Side-chain substitutions in a minibinder for a Subtercola SMI1/KNR4 family protein

The target, an SMI1/KNR4 family protein from Subtercola (possibly one domain of it): MDIVDEAVEVLRMVGVSLEAGLSESELRRIEGTFGFRFGPDHRDLLSRVLPLGKGWVDWRHDSDDEIRMRLDRHKDWVLSYVVENDVWGRTWGERPTSLFEAADIAMRHINTWPTLIPLYAHRYMPAEPTEPGAPVLSVHGLDTIFYGTNLAKYFLTEFRLMDWEPPADYGEDRKPPWSQLEFWFGEPDFW

The starting binder, 65 residues long: MIRIKLYKDKEGYLLGLTFYDKNGNRKIVFVRMKSNFKPDTDFEELEKAIEELKKMAEEKLKELQ

Modelled complex:
């Protein structure tokens, strides 16, 4: 069974509100407007169904400003730690005394991190470049954790049809692009 | 798009205004609120800070063009 076939089946089984999937022209408008490309599984999901309700992104009806806020939310959360708690990345050099300059440096670094696209709640999938079978990440403040080995297993876990387990069976041929996501996972003491 | 957020650090309250430059890069300008600022009641001070932030953002946009 295809990962996206299974993912759609899970959403139908648990009764998530679904509209018809986004057309190719709708997908291209979103990608052009916001300057990213969905990863292949995420894009395929949205082409088949559009999940709606609390926690979902309404890519069809939300305004561009609402979507931009959702795209920025996880980065805005990091930035609030920089502003409120003097959080500073270990690789960012010396923190300037000017808050404008500090925030500017922080945003420049954060904006170079691989792009994450909101899927549901605080869960994200990487944008292109990524391969089919990409994991789902949970990004919550300064914490990024692995939340599903692929889209289908994520939905099974999120909607409590399967217990979450670490990705112990993640084979080398199906490895997520961890190196491309290094910035989001960070290391102990990075902050 | 302009976004306004109240921040609280160890010294008190800051009001921040996020804006985008012509290249789509996010920028944020800040003003420090008075030391006895009360966010639930000091609406006049909040409005003054917002107007100051808008002016700062306009000045930054001119510098970045």
């Amino acid at each position: 069974m295809d990962i996206v076939d299974e993912a759609v089946e899970v959403l139908r089984m648990v009764g998530v509100s679904l509209e018809a999937g986004l057309s190719e022209s709708e997908l291209r408008r979103i990608e052009g407007t916001f300057g990213f490309r969905f990863g292949p599984d995420h894009r395929d999901l949205l082409s088949r169904v559009l999940p709606l309700g609390k926690g979902w992104v309404d890519w069809r009806h939300d305004s561009d400003d609402e979507i931009r806020m959702r795209l920025d939310r996880h980065k805005d959360w990091v930035l609030s730690y920089v502003v409120e708690n003097d959080v500073w990345g270990r690789t960012w050099g010396e923190r300037p005394t000017s808050l404008f300059e500090a925030a500017d440096i922080a945003m420049r670094h954060i904006n170079t991190w691989p792009t994450l696209i909101p899927l549901y709640a605080h869960r994200y999938m990487p944008a292109e470049p990524t391969e089919p079978g990409a994991p789902v990440l949970s990004v919550h403040g300064l914490d990024t954790i692995f939340y599903g080995t692929n889209l289908a297993k994520y939905f099974l876990t999120e909607f409590r049809l399967m217990d979450w387990e670490p990705p112990a069976d993640y084979g080398e041929d199906r490895k997520p692009p961890w190196s491309q996501l290094e910035f989001w996972f960070g290391e102990p003491d990075f902050w | 798009m302009i976004r306004i957020k109240l921040y609280k650090d160890k010294e008190g309250y800051l009001l921040g205004l996020t804006f985008y430059d012509k290249n789509g890069n996010r920028k944020i300008v800040f003003v420090r609120m008075k030391s006895n600022f009360k966010p639930d009641t000091d609406f006049e001070e909040l409005e003054k800070a917002i107007e100051e932030l808008k002016k700062m953002a306009e000045e930054k946009l001119k510098e970045l063009q």

The site is helical. It includes acidic D65, D72, D76, E84 and D104, basic R68 and K75, polar S80 and N111, and nonpolar M69, L79, V83, L99, F100, A103 and M107. The binder meets it mainly with three strands. Below, residues numbered 65 or higher are the target's, and lower ones are the binder's.

All structures and binding outcomes here are computed, not measured. Each step alters the reference, meaning the best design so far, and is compared with it.

Step 1. Is the K60R variant, altered in the binder's helix, a weaker or stronger partner for the target?

Result: Apparently neither, by prediction. Arginine rests against target F100 as lysine does, offering a similar long, positive side chain. The L14 contact with L99 and the Y20 hydrogen bond to D72 drop out at no evident cost. The reference stays.

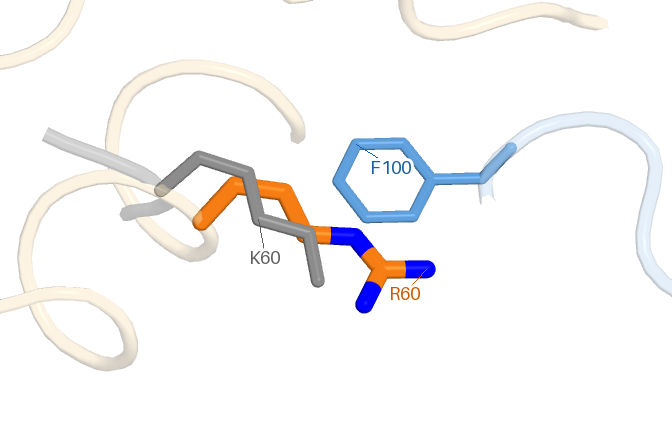
K60R beside target F100, with the old side chain gray, the new one orange and target residues blue. Each close-up shows one of several predicted models, with close polar atoms joined by dashes; only those that persist from model to model count as bonds in the text.

Step 2. Would L6N in strand 1, with F30Y in strand 3, hurt how the binder sticks?

Result: Yes, it is predicted to hurt badly, and the model cannot place the variant reliably. In the reference, L6 only grazes E84, while F30 lies against V83, L99 and A103. A hydroxyl may suit that nonpolar patch poorly, or asparagine may unsettle the strand; the step cannot separate these. Neither is kept.

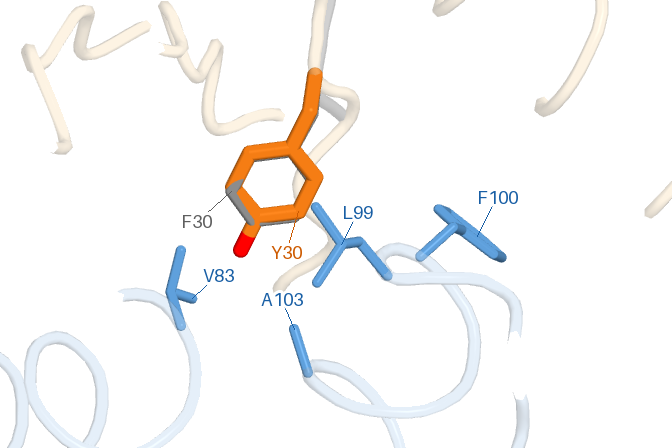
F30Y with target V83, L99, F100 and A103.

Step 3. Should we expect L14V, in strand 2, to leave binding intact or change it?

Result: Leave it intact, the model suggests. Valine is shorter than leucine but still reaches target L99, so a smaller nonpolar group seems sufficient. The reference keeps L14.

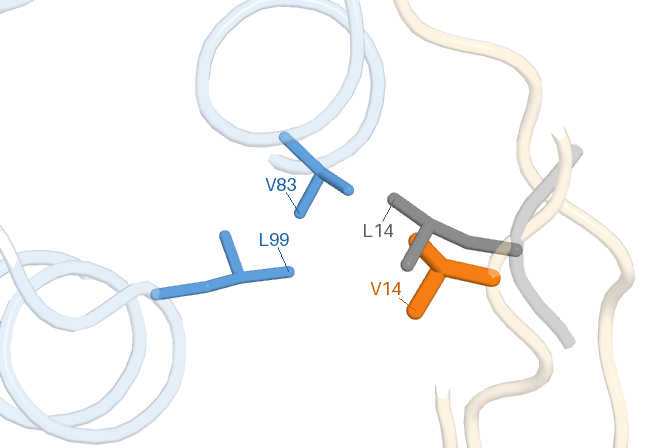
L14V near target V83 and L99.

Step 4. Do R3Y and K8Y, both in strand 1, tend to improve or spoil binding?

Result: They improve predicted binding. R3 lies against M69 and D72 and forms salt bridges with D72 and D76, whereas Y3 makes no lasting contact. Position 8 keeps its backbone hydrogen bond to E84. K27 gains contact with F100, and Y20 loses its bond to D72. These contacts do not explain the gain. Both substitutions enter the reference.

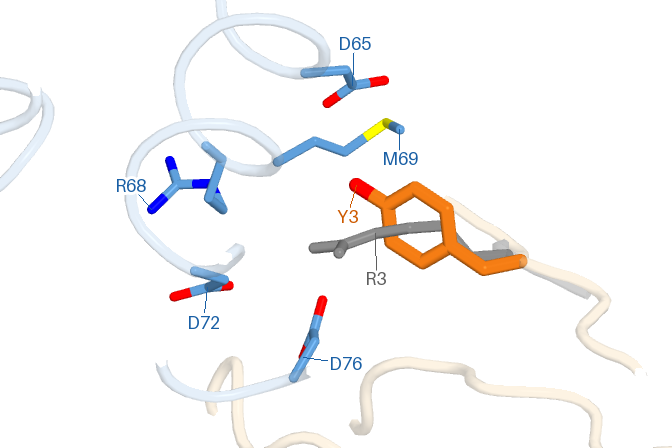
R3Y with target D65, R68, M69, D72 and D76.

Step 5. Do Y3H in strand 1 and L14M in strand 2 make a weaker or stronger partner?

Result: Neither, as modelled. H3 reaches M69, where Y3 has no persistent contact, and M14 takes over leucine's contact with L99. Position 14 again seems to accept a different nonpolar shape. The reference is unchanged.

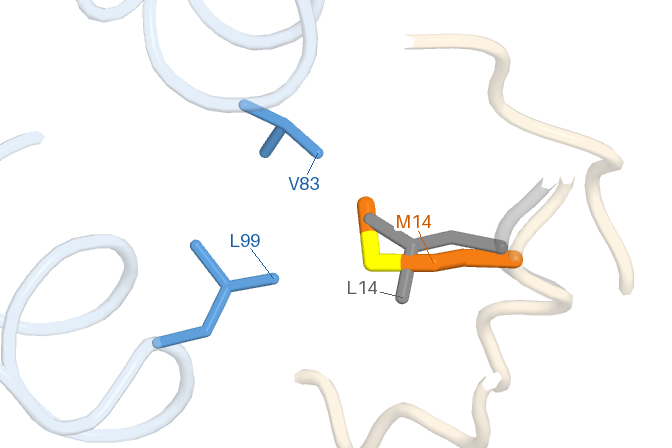
L14M near target V83 and L99.

Step 6. Would D9E, in strand 1, hurt binding?

Result: Yes, a large loss is predicted. Both aspartate and glutamate touch target E84. Y20 regains its bond to D72, and K27 leaves F100. The longer side chain might bring its negative charge nearer that of E84, but the contacts do not establish a cause. D9 stays.

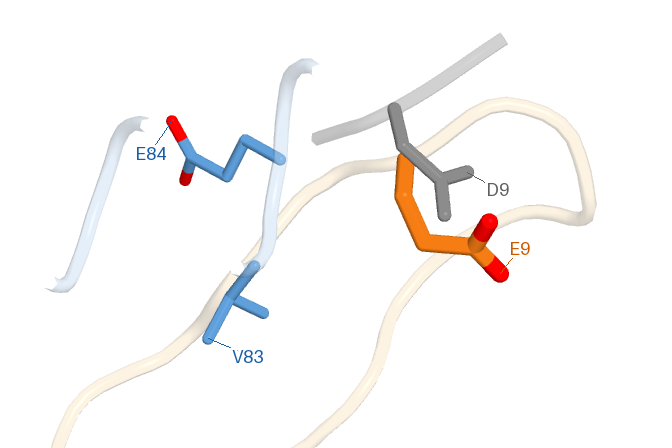
D9E beside target V83 and E84.

Step 7. Should Y7N, in strand 1, leave binding intact or change it?

Result: Change it, much for the worse in the model, which finds no dependable binding position. The Y7 ring lies across target S80, V83 and E84, a surface that small, polar asparagine probably cannot cover. Y7 stays.

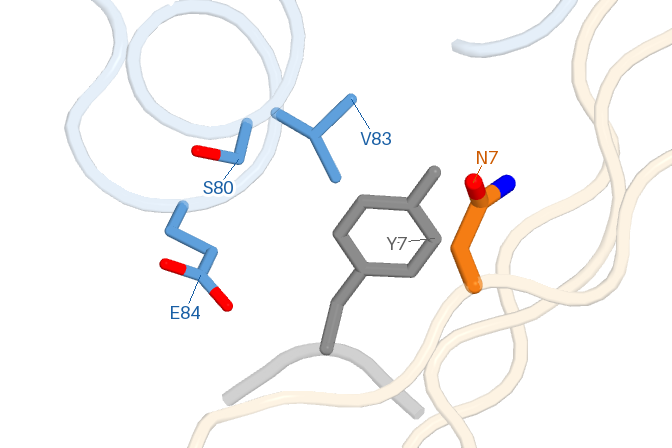
Y7N laid onto the reference's pose, with target S80, V83 and E84.

Step 8. Does Y8R, in strand 1, tend to improve or spoil binding?

Result: It is predicted to do neither. The hydrogen bond to target E84 comes from the backbone, which arginine supplies as well as tyrosine. The reference keeps Y8.

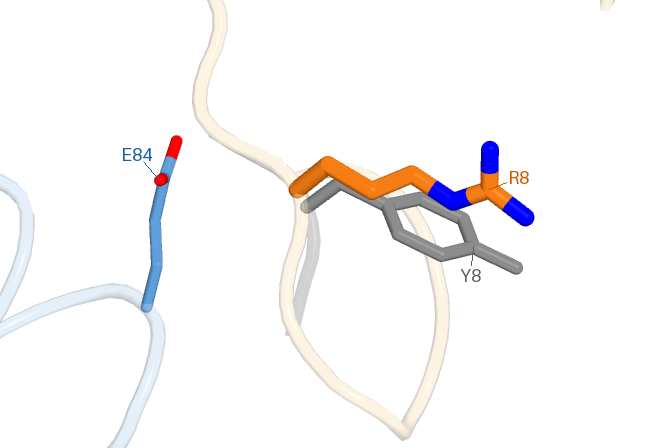
Y8R beside target E84.

Step 9. With Y8K, Y20R and K27H, spread across the strands, is the binder a weaker or stronger partner?

Result: Stronger, the model indicates. Y20 only brushes D72, while R20 forms a salt bridge with it, despite lying near positive R68. H27 gives up lysine's F100 contact and D104 salt bridge, and just skims M107. K8 keeps the backbone bond to E84.

Elsewhere, K10 pairs with target D86, N25 meets N111 and R26 settles against D72, while F30 leaves L99 and K60 leaves F100. The charge pairing at D72 plausibly helps, but no substitution is isolated. All three carry forward.

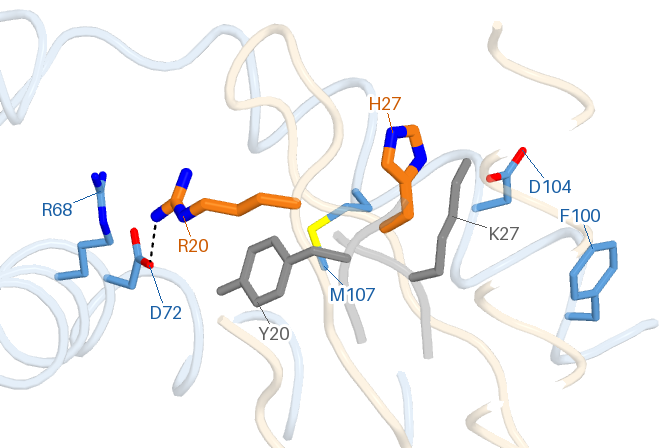
K27H and Y20R with target R68, D72, F100, D104 and M107.

Step 10. Would Y7F, R20Y and R26N, again spread across the strands, hurt binding?

Result: Yes, the predicted harm is large. F7 preserves tyrosine's contacts. Y20 leans on R68 and trades the D72 salt bridge for a hydrogen bond. N26 still reaches M107 and N111 but lacks arginine's salt bridges to D72 and D76. Losing positive charge opposite these aspartates is the likeliest cause. None is kept.

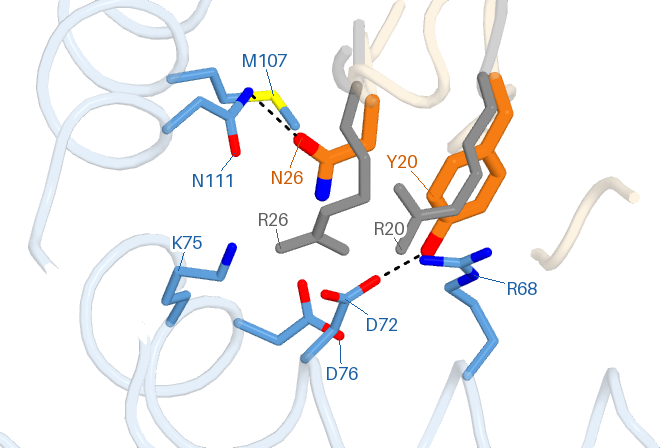
R26N and R20Y with target R68, D72, K75, D76, M107 and N111.

Step 11. Should Y3T in strand 1 and R26V in strand 3 leave binding intact or change it?

Result: Change it, for the worse by prediction. Y3 lightly touches D76, and T3 has no stable contact. V26 retains the M107 contact and the backbone bond to N111 but cannot pair with D72 or D76, which may account for the loss. I28 also leaves M107. The reference stands.

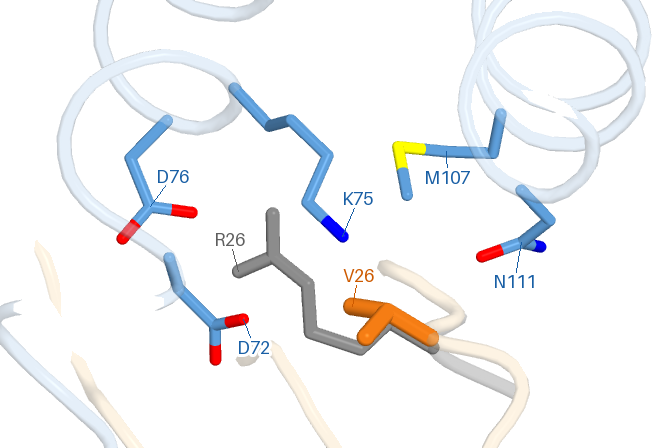
R26V with target D72, K75, D76, M107 and N111.

Step 12. Does F30L, in strand 3, tend to improve or spoil binding?

Result: It improves binding in the model. F30 touches V83 and A103, whereas L30 meets F100. I28 now reaches A103, and K10 loses its salt bridge to D86. A smaller side chain that is still nonpolar may let the strand fit this patch better. L30 joins the reference.

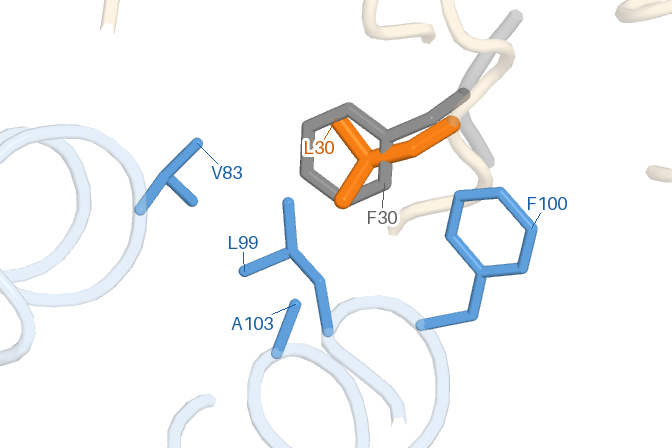
F30L with target V83, L99, F100 and A103.

Step 13. Do Y7W in strand 1, with L30N and V31E in strand 3, make a weaker or stronger partner?

Result: Far weaker, by prediction, with no trustworthy arrangement of the complex. Tryptophan may crowd the place Y7 occupies over S80, V83 and E84. L30 touches F100 and V31 grazes it, so polar or charged replacements may be poorly matched. Any could be responsible, and none is kept.

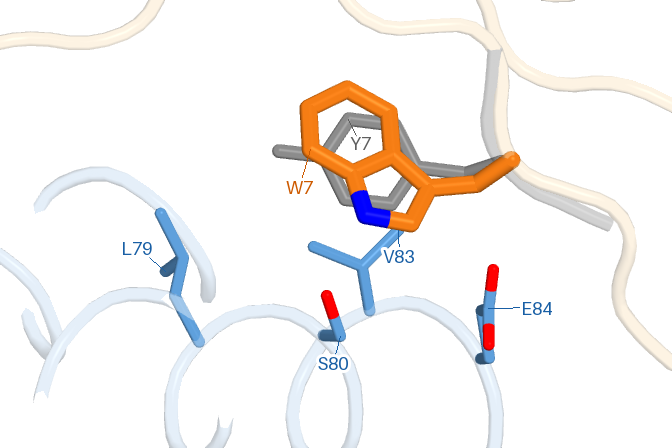
Y7W laid onto the reference's pose, with target L79, S80, V83 and E84.

Step 14. Would I2S in the opening loop and K5T in strand 1 hurt binding?

Result: No, they are expected to help. Neither I2 nor S2 holds a contact, and T5 loses lysine's hydrogen bond to S80. M1 gains contact with R68, Y3 hydrogen-bonds to D76, and R26 comes near positive K75. N25 leaves N111, and L30 leaves F100. The benefit may be indirect, through a repositioned chain start. Both enter the reference.

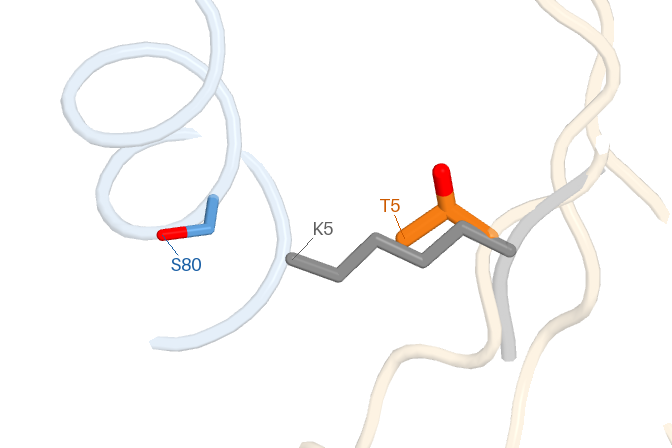
K5T beside target S80.

Step 15. Should N25Q and R26Q, in strand 3, leave binding intact or change it?

Result: Change it, with a steep predicted decline. Q25 meets N111 more fully than asparagine does. Q26 keeps the M107 contact and the backbone bond to N111, but a hydrogen bond to D72 replaces the salt bridges with D72 and D76. That charge pairing seems to outweigh any repulsion from K75. The reference stays.

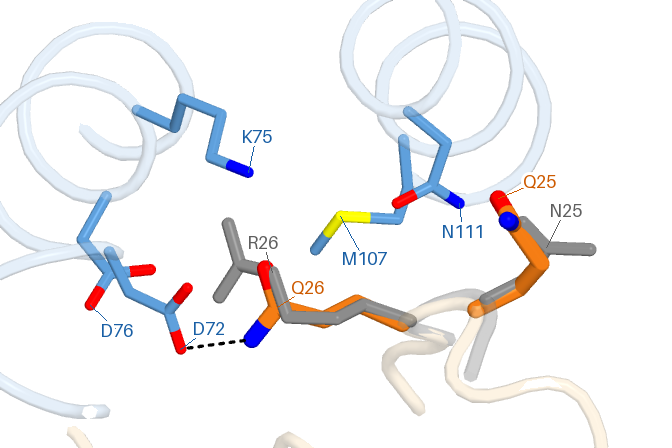
R26Q and N25Q with target D72, K75, D76, M107 and N111.

Step 16. Do Y7M in strand 1, R26K in strand 3 and K60E in the helix tend to improve or spoil binding?

Result: They severely spoil predicted binding, leaving the binder's placement uncertain. M7 lacks the ring that covers S80, V83 and E84. K26 keeps the charge but not arginine's broad hydrogen-bonding tip. K60 forms a salt bridge with D104 in the reference, and glutamate could repel it instead. The causes cannot be separated, and none is kept.

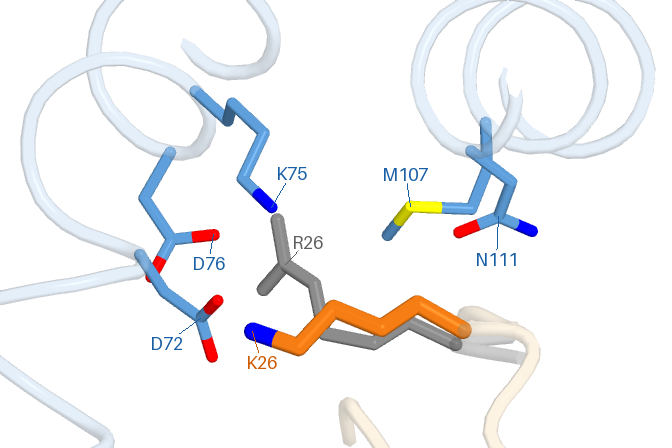
R26K laid onto the reference's pose, with target D72, K75, D76, M107 and N111.

Step 17. With Y7W in strand 1, and R26K and L30P in strand 3, is the binder a weaker or stronger partner?

Result: Much weaker, as computed, again without a reliable placement. Tryptophan enlarges the ring at position 7, and lysine alters the group facing D72 and D76. Proline replaces a leucine that now touches L99, and may distort the strand because it lacks a backbone NH. No single cause is isolated. The reference stands.

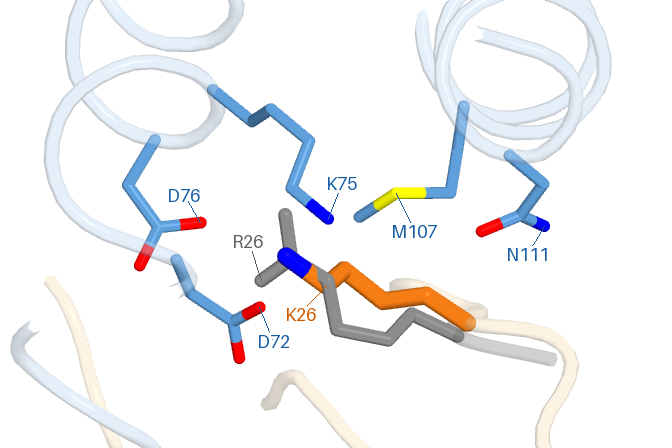
R26K overlaid on the reference's pose, with target D72, K75, D76, M107 and N111.

The best design overall comes from step 14: MSYITLYKDKEGYLLGLTFRDKNGNRHIVLVRMKSNFKPDTDFEELEKAIEELKKMAEEKLKELQ

It carries I2S, R3Y, K5T, Y20R, K27H and F30L, with position 8 back at lysine. Its predicted binding is far better than the start's, and its interface is modelled with confidence.

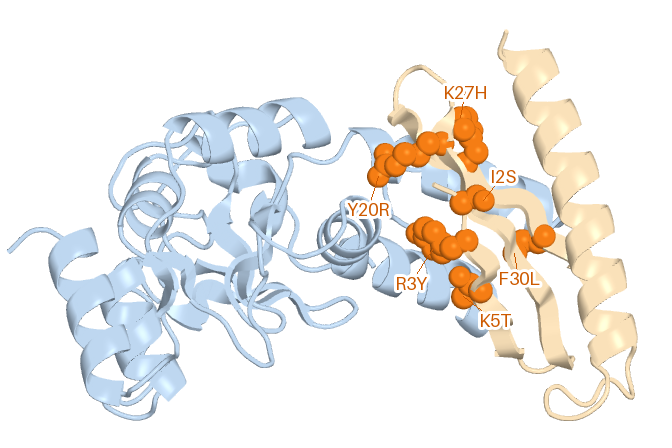
The whole final complex, with the target pale blue, the binder pale orange and side chains that differ from the start as orange spheres.

The predictions favor binder arginines at 20 and 26, facing target D72 and, for R26, D76. Every variant replacing R26 fares worse, though each carries other substitutions too. They also favor tyrosine at 7, across S80, V83 and E84, and aspartate at 9. Position 8 bonds through its backbone and accepts varied side chains.

Against the target's nonpolar patch, the predictions favor leucine over phenylalanine at 30, and allow leucine, valine or methionine at 14. I28 covers L79, A103 and M107, and V29 meets F100, though neither is varied here. At the edges, M1 lies against D65, R68 and M69, Y3 bonds to D76, and K60 pairs with D104.

The clearest things to avoid, by prediction, are Y7N and D9E. On the less direct evidence of combined substitutions, also avoid tryptophan or methionine at 7, loss of arginine at 26, and polar residues or proline at 30.